Scientist: The target is an acetyltransferase from unclassified Caudoviricetes: MEDGTHEFKYESASCDVVIRKGVAKVLYVYSKHRGRGHAKGLLRRVTEWADENGLELTLTAQGYGGPVQTMLDQNQLIKFYESFGFERADDEGCMTHVEMIRRVA

The starting nanobody, numbered sequentially along its chain, is: QVQLVESGGGLVQPGGSLRLSCAASRSLRDFPLVGWYRQAPGKERESVASHTLTGRTFYADSVKGRFTISRDNAKNTVYLQMNSLKPEDTAVYYCTTQDEWGKTGSWGQGTQVTVSS

Predicted structure:
């Protein structure tokens, strides 16, 4: 997959996927209307697209202090991503910035 | 590496306006996000406004409706239009970029904004 930026949208949720040197990073996940499954539907589409294209996905779970506001605390955010097959990849113990990776299914 | 130079800060009365500029040494198209953070004395640095490469914008609740981020890719410059300024907006304002990993890579020296009678 070529380097580039892909925007994904589902209902009131959106994110970017940035591909650089064969690595895909999910950035700026946002949902205007929380609790309605919009972010869930968004991530389902992103992960399906990633599997169709043979892409491993990475992200940083950061529930506070970033440029995009979220209503989830850090544990809830990690659990949300884990439900899509993301696993913690950073064993340095940083609780505010948790690196996560999802293998191709 | 990117070098960022902020300008446009100053002393302004409550209700006034300022326009901050941030000149970048590289194309803004190289960065998935450019934005503004601020830090008031004794407080943590906080995100104020951000603009993604795909055109999405995000604002802190405390400035929404009053501040507008924009960019001019031809000039490699990002702007922050600040209207209806309040004393609580007094801070050093920093321009920043994020790399493809979402990491904040560089900070400028900042520009002081003081809102006071």
């Amino acid at each position: 997959m070529e380097d580039g930026t892909h925007e994904f949208k589902y209902e009131s949720a959106s994110c970017d996927v940035v591909i650089r040197k064969g690595v895909a990073k999910v950035l700026y996940v946002y949902s205007k209307h929380r609790g309605r499954g919009h972010a869930k539907g968004l991530l389902r589409r992103v992960t399906e697209w990633a599997d169709e294209n043979g892409l491993e996905l990475t992200l940083t779970a950061q529930g506070y202090g970033g440029p995009v506001q979220t209503m989830l605390d850090q544990n809830q955010l990690i659990k949300f991503y884990e439900s899509f097959g993301f696993e913690r990849a950073d064993d340095e113990g940083c609780m505010t910035h948790v690196e996560m990776i999802r293998r191709v299914a | 590496q990117v070098q960022l130079v902020e300008s446009g800060g100053g002393l302004v009365q409550p209700g006034g306006s300022l326009r901050l500029s941030c000149a970048a040494s590289r194309s803004l198209r190289d960065f998935p996000l450019v934005g503004w953070y601020r830090q008031a004395p004794g407080k943590e640095r906080e995100s104020v406004a951000s603009h993604t490469l795909t055109g999405r914008t995000f604002y802190a609740d405390s400035v929404k409706g009053r501040f507008t981020i924009s960019r001019d890719n031809a000039k490699n410059t990002v702007y922050l239009q600040m209207n209806s300024l309040k004393p609580e907006d007094t801070a050093v304002y920093y321009c920043t970029t994020q790399d493809e990993w979402g990491k904040t890579g560089s900070w400028g020296q900042g520009t002081q904004v003081t809102v006071s009678s």

Colleague: The structures and outcomes here are all model predictions, untested by experiment.

Scientist: Is L33I in the binder likely to harm binding?

Colleague: Yes, likely very harmful. In CDR1, L33 rests against target Y28 and P67. Isoleucine branches closer to the backbone, but this variant has no reliable modelled pose, so contacts cannot explain the drop.

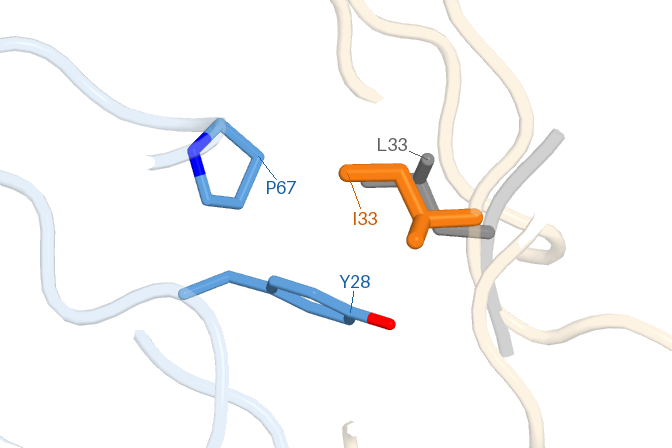
L33I beside target Y28 and P67, with the old side chain gray, the new one orange and target residues blue. In every panel, a dashed line is a polar contact in that particular model; the discussion ignores those that don't recur across predictions.

Scientist: How would you tag S50A+T54V: better, worse or tie?

Colleague: Predicted far worse, with no dependable pose. In CDR2, S50 only grazes target P67, while T54 lies against target E7 and hydrogen-bonds to D16. Valine lacks the hydroxyl for that bond, though either substitution could be responsible.

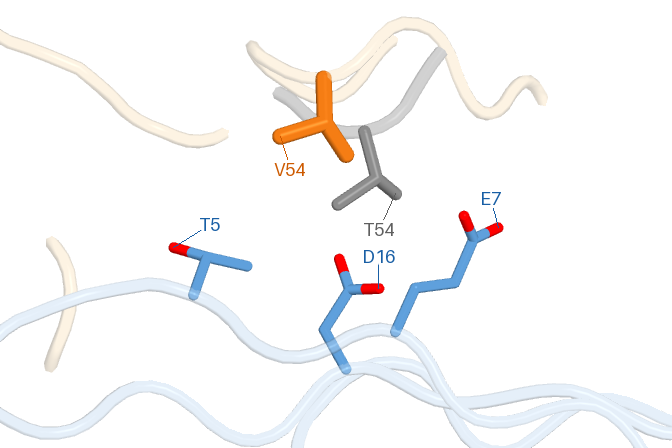
T54V with target T5, E7 and D16.

Scientist: Is F58E favourable or unfavourable for binding?

Colleague: Strongly unfavourable in the prediction. The CDR2 ring nestles against target Y28, Y30 and V68, and the variant cannot be placed confidently. A carboxylate probably suits this aromatic, greasy patch poorly.

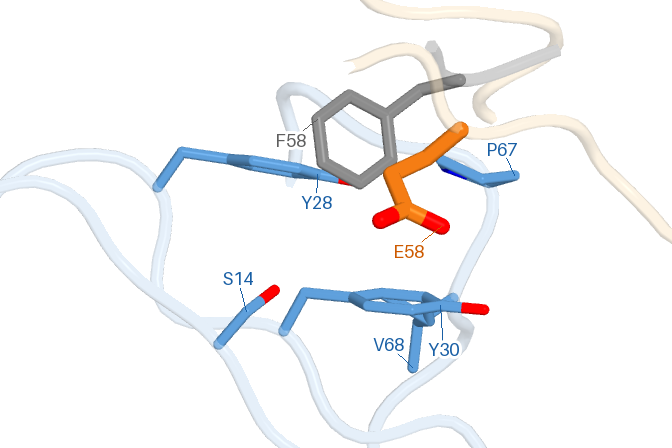
F58E with target S14, Y28, Y30, P67 and V68.

Scientist: Would S50T be expected to raise or lower binding?

Colleague: Lower it sharply, most likely. Binder S50 just brushes target P67, and the variant has no trustworthy pose. The extra methyl might crowd its surroundings, but that faint contact explains little.

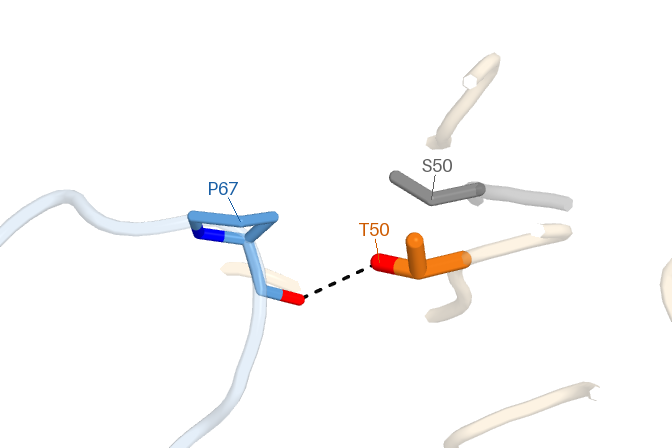
S50T beside target P67.

Scientist: If the binder carried Q98E+G105R, would binding get stronger?

Colleague: Yes, it is predicted to, and this becomes the running best. In CDR3, E98 keeps glutamine's packing and hydrogen bond with target Y28, and R105 grazes target P67 where glycine had no lasting contact. Binder R56 loses its salt bridge to target E7. Carboxylate may accept the tyrosine's hydrogen bond better, but neither substitution is isolated.

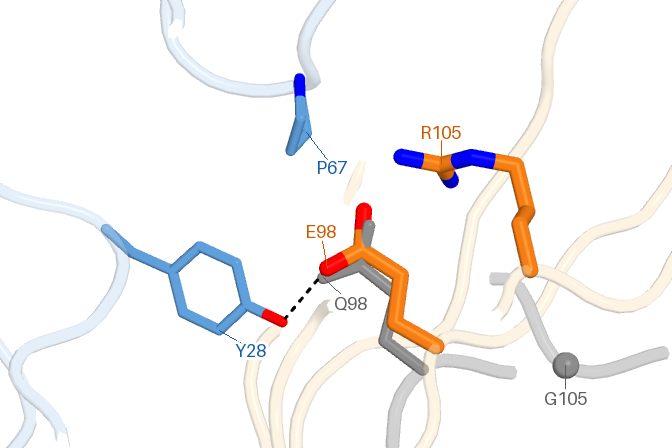
Q98E+G105R with target Y28 and P67.

Scientist: On top of that, is P32S+E100D+T104K likely to be harmful?

Colleague: No, likely beneficial, and all three carry forward. In CDR1, S32 trades proline's contact with target L27 for packing and a hydrogen bond with Y28. In CDR3, the shorter D100 keeps the salt bridge to target R20 but loses the packing, and position 104 still makes no steady contact.

Elsewhere, binder T52 gains a hydrogen bond to target D16, binder R56 gains one to the target L27 backbone, and binder W101 meets target V18. The loops may settle more snugly, though no single substitution can take the credit.

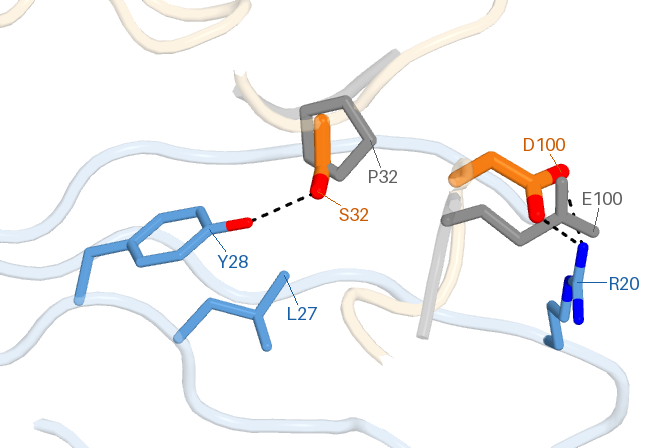
P32S+E100D with target R20, L27 and Y28.

Scientist: Better, worse or tie for D100F?

Colleague: A predicted tie, so D100 stays. Phenylalanine replaces the salt bridge with packing against target V18, I19 and R20. Binder L53 and T54 reach target T5 and binder E98 reaches target P67, but binder Y37 and R56 lose hydrogen bonds to the target backbone at G65 and L27. Added packing may offset the polar losses.

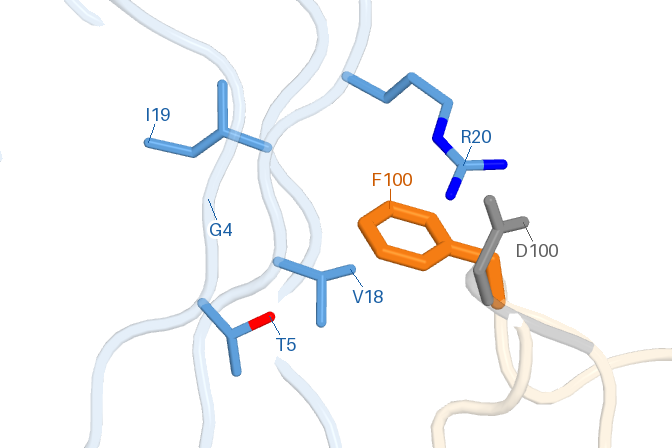
D100F with target V18, I19 and R20.

Scientist: Would you call L53Y favourable or unfavourable?

Colleague: Neither; it looks neutral in the model, and L53 remains. This CDR2 leucine skims target T5 and D16, whereas tyrosine leans fully on T5, apparently to little effect.

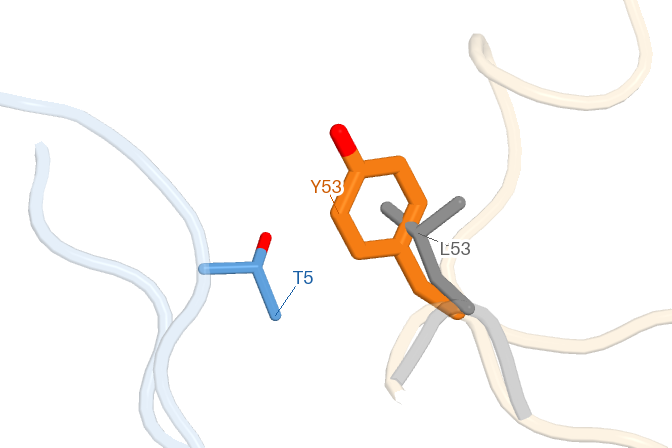
L53Y beside target T5.

Scientist: Relative to the running best, should S32M+F58Y raise or lower binding?

Colleague: Lower it, most likely. M32 spreads across target T5, D16, V18, L27 and Y28 but loses serine's hydrogen bond to Y28. Y58 keeps target Y30 and V68 and bonds to S14, yet leaves Y28. Binder Y37 and S47 gain contacts around target P67, while binder T52 and R56 lose hydrogen bonds. The gains seem not to repay the disturbance around target Y28.

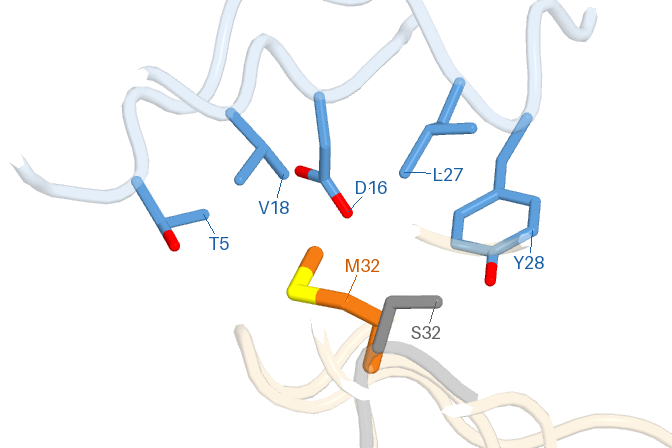
S32M with target T5, D16, V18, L27 and Y28.

Scientist: Would binding get stronger with R56T+E98R?

Colleague: No, it is expected to weaken greatly, and no convincing pose emerges. In CDR2, R56 forms a salt bridge with target D16 and hydrogen-bonds to the target backbone at S14, L27 and Y28. Threonine lacks that reach and charge, and arginine cannot accept a hydrogen bond from target Y28 as binder E98 can. Either loss could matter.

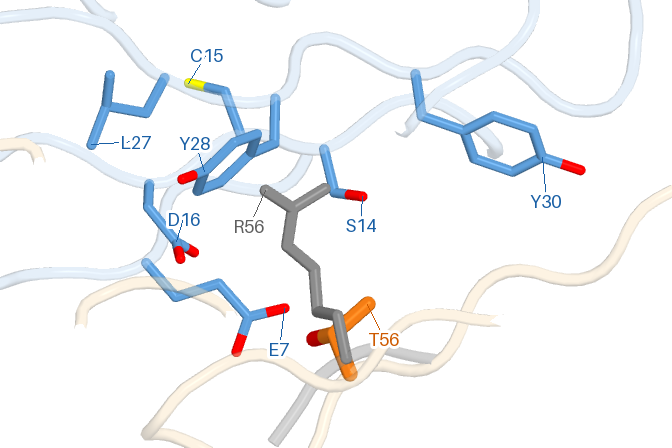
R56T laid onto the earlier design's pose, with target E7, S14, D16, L27 and Y28.

Scientist: Is L33I likely to harm the current running best?

Colleague: No, here it is likely beneficial, and it joins the running best. Like leucine, I33 contacts target Y28 and P67, while binder L53 now rests on target T5 and binder T54 on target H6. The same substitution fares badly in the starting design, so its effect appears to depend on the intervening changes, perhaps neighbouring P32S.

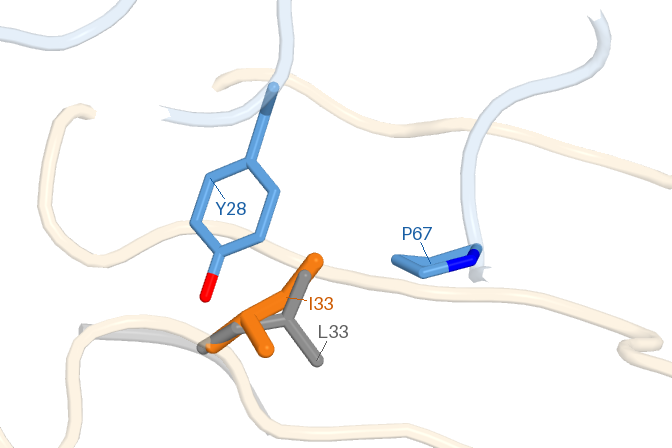
L33I with target Y28 and P67.

Scientist: Which tag fits I33P: better, worse or tie?

Colleague: Much worse, by prediction, with no reliable placement. Proline restricts the backbone and removes its amide hydrogen, which could distort CDR1 where I33 meets target Y28 and P67.

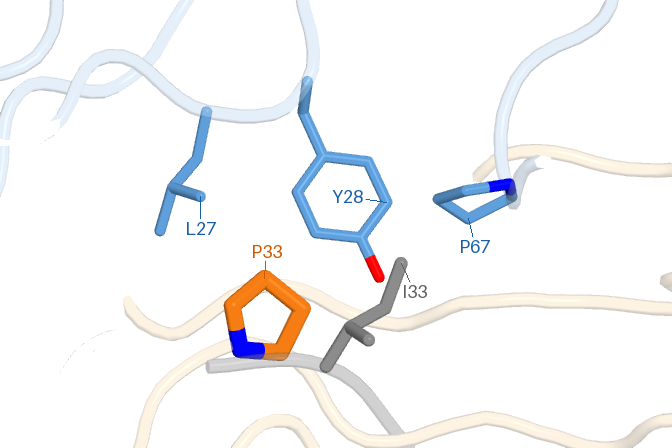
I33P with target L27, Y28 and P67.

Scientist: Is L53F+F58M+E98F favourable or unfavourable?

Colleague: Computed to be very unfavourable. F53 adds target V18 to its T5 contact. M58 keeps target Y30 and V68 but loses Y28, and F98 swaps packing and hydrogen bonding with target Y28 for contact with P67. Binder Y37 gains contacts along target G65 to P67, while binder T52 loses its bond to target D16. A looser hold on target Y28 is a plausible cause.

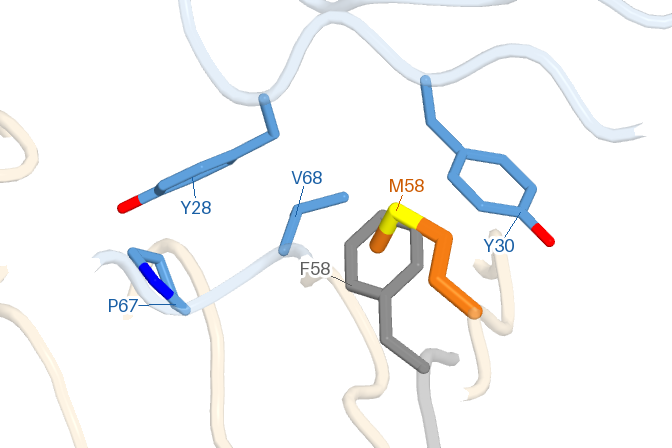
F58M with target Y28, Y30, P67 and V68.

Scientist: Would you expect I33L+R56F+F58L to raise or lower binding?

Colleague: Lower it substantially, the model suggests. L33 retains target Y28 and P67. F56 covers target E7, S14, C15 and Y28 as arginine does, but without the salt bridge or hydrogen bonds. L58 keeps target Y30 and trades Y28 and V68 for P67. A new salt bridge from binder D61 to target R34 apparently cannot compensate.

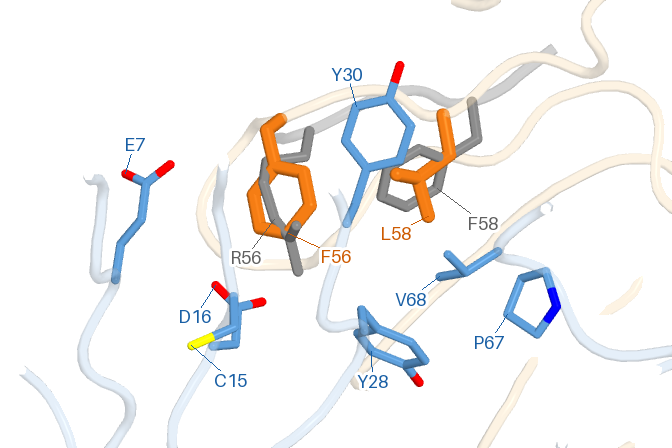
R56F+F58L with target E7, D16, Y28, Y30, P67 and V68.

Scientist: If the binder carried S32T+T52I+F58G, would it bind more strongly?

Colleague: No, predicted binding is far weaker, and the pose is uncertain. T32 retains a hydroxyl that might serve target Y28, but I52 cannot make threonine's hydrogen bond to target D16, and G58 leaves no ring for target Y28, Y30 and V68. Their effects cannot be separated.

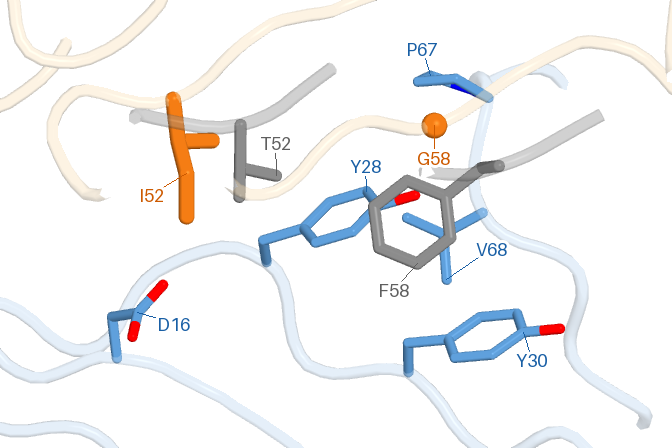
T52I+F58G with target D16, Y28, Y30, P67 and V68.

Scientist: Is F58T alone likely to be harmful?

Colleague: Yes, likely severely so, with no credible pose. Threonine is probably too small and polar to replace the ring against target Y28, Y30 and V68.

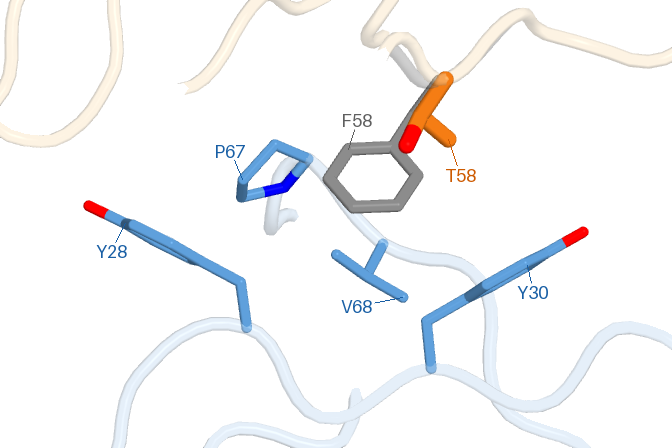
F58T laid onto the earlier design's pose, with target Y28, Y30, P67 and V68.

Scientist: And T54V+R56L: better, worse or tie?

Colleague: Far worse in the model, which finds no dependable pose. Binder T54 hydrogen-bonds to target D16 and binder R56 pairs with its charge. Hydrocarbon replacements could leave that carboxylate short of polar partners.

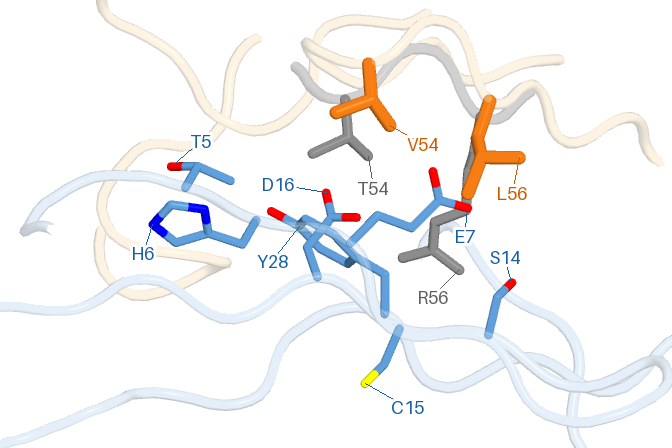
T54V+R56L laid onto the earlier design's pose, with target T5, H6, E7, S14, D16 and Y28.

Scientist: Is S32G+R56N favourable or unfavourable?

Colleague: Predicted to be highly unfavourable. G32 loses serine's hydrogen bond and scarcely reaches target Y28, while N56 replaces arginine's network with just a hydrogen bond to target E7. Binder Y37 and S47 gain contacts around target P67, but binder T52, L53 and T54 all lose some, suggesting that CDR2 loosens.

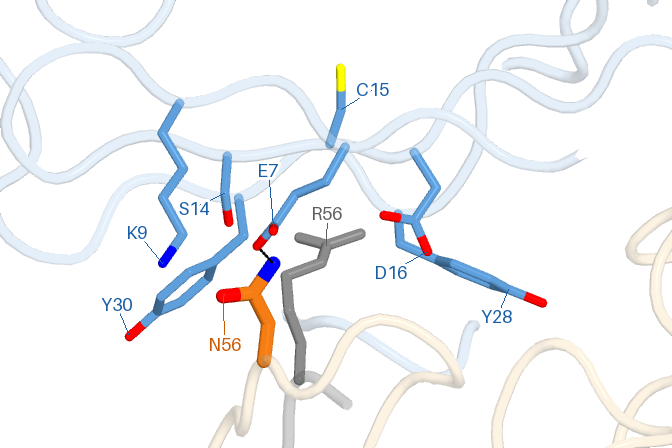
R56N with target E7, S14, D16 and Y28.

Scientist: Which design is best overall?

Colleague: The one carrying P32S+L33I+Q98E+E100D+T104K+G105R, predicted to be far better than the start, with a confidently modelled interface: QVQLVESGGGLVQPGGSLRLSCAASRSLRDFSIVGWYRQAPGKERESVASHTLTGRTFYADSVKGRFTISRDNAKNTVYLQMNSLKPEDTAVYYCTTEDDWGKKRSWGQGTQVTVSS

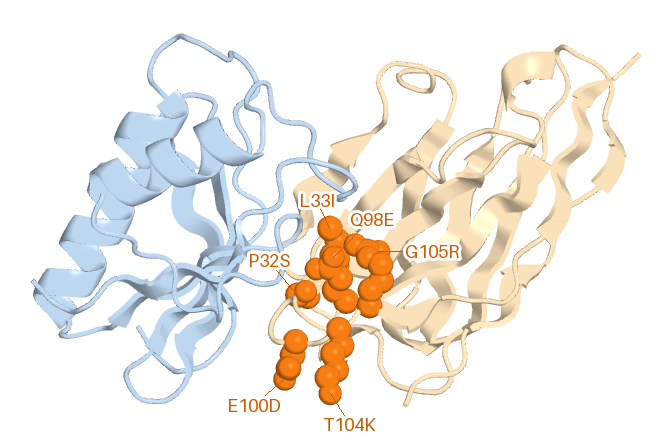
The final complex, with the target pale blue, the binder pale orange and side chains that differ from the start as orange spheres.

Scientist: What does this target want from a binder?

Colleague: The predictions favour surrounding target Y28 with hydrogen-bond partners at binder 32 and 98, here serine and glutamate, and an aliphatic residue at 33, where isoleucine helps only in the later background. Phenylalanine at binder 58 covers target Y28, Y30 and V68. For target D16 and the nearby backbone, they favour hydroxyls at binder 52 and 54 and arginine at 56, although those positions change only in combinations.

Binder 53 tolerates tyrosine, and 100 accepts either an acid or a ring against target R20. The predictions argue against proline at 33, small or charged residues at 58, threonine at 50 in the starting background, and trading the polar contacts around target D16 and Y28 for hydrophobic bulk.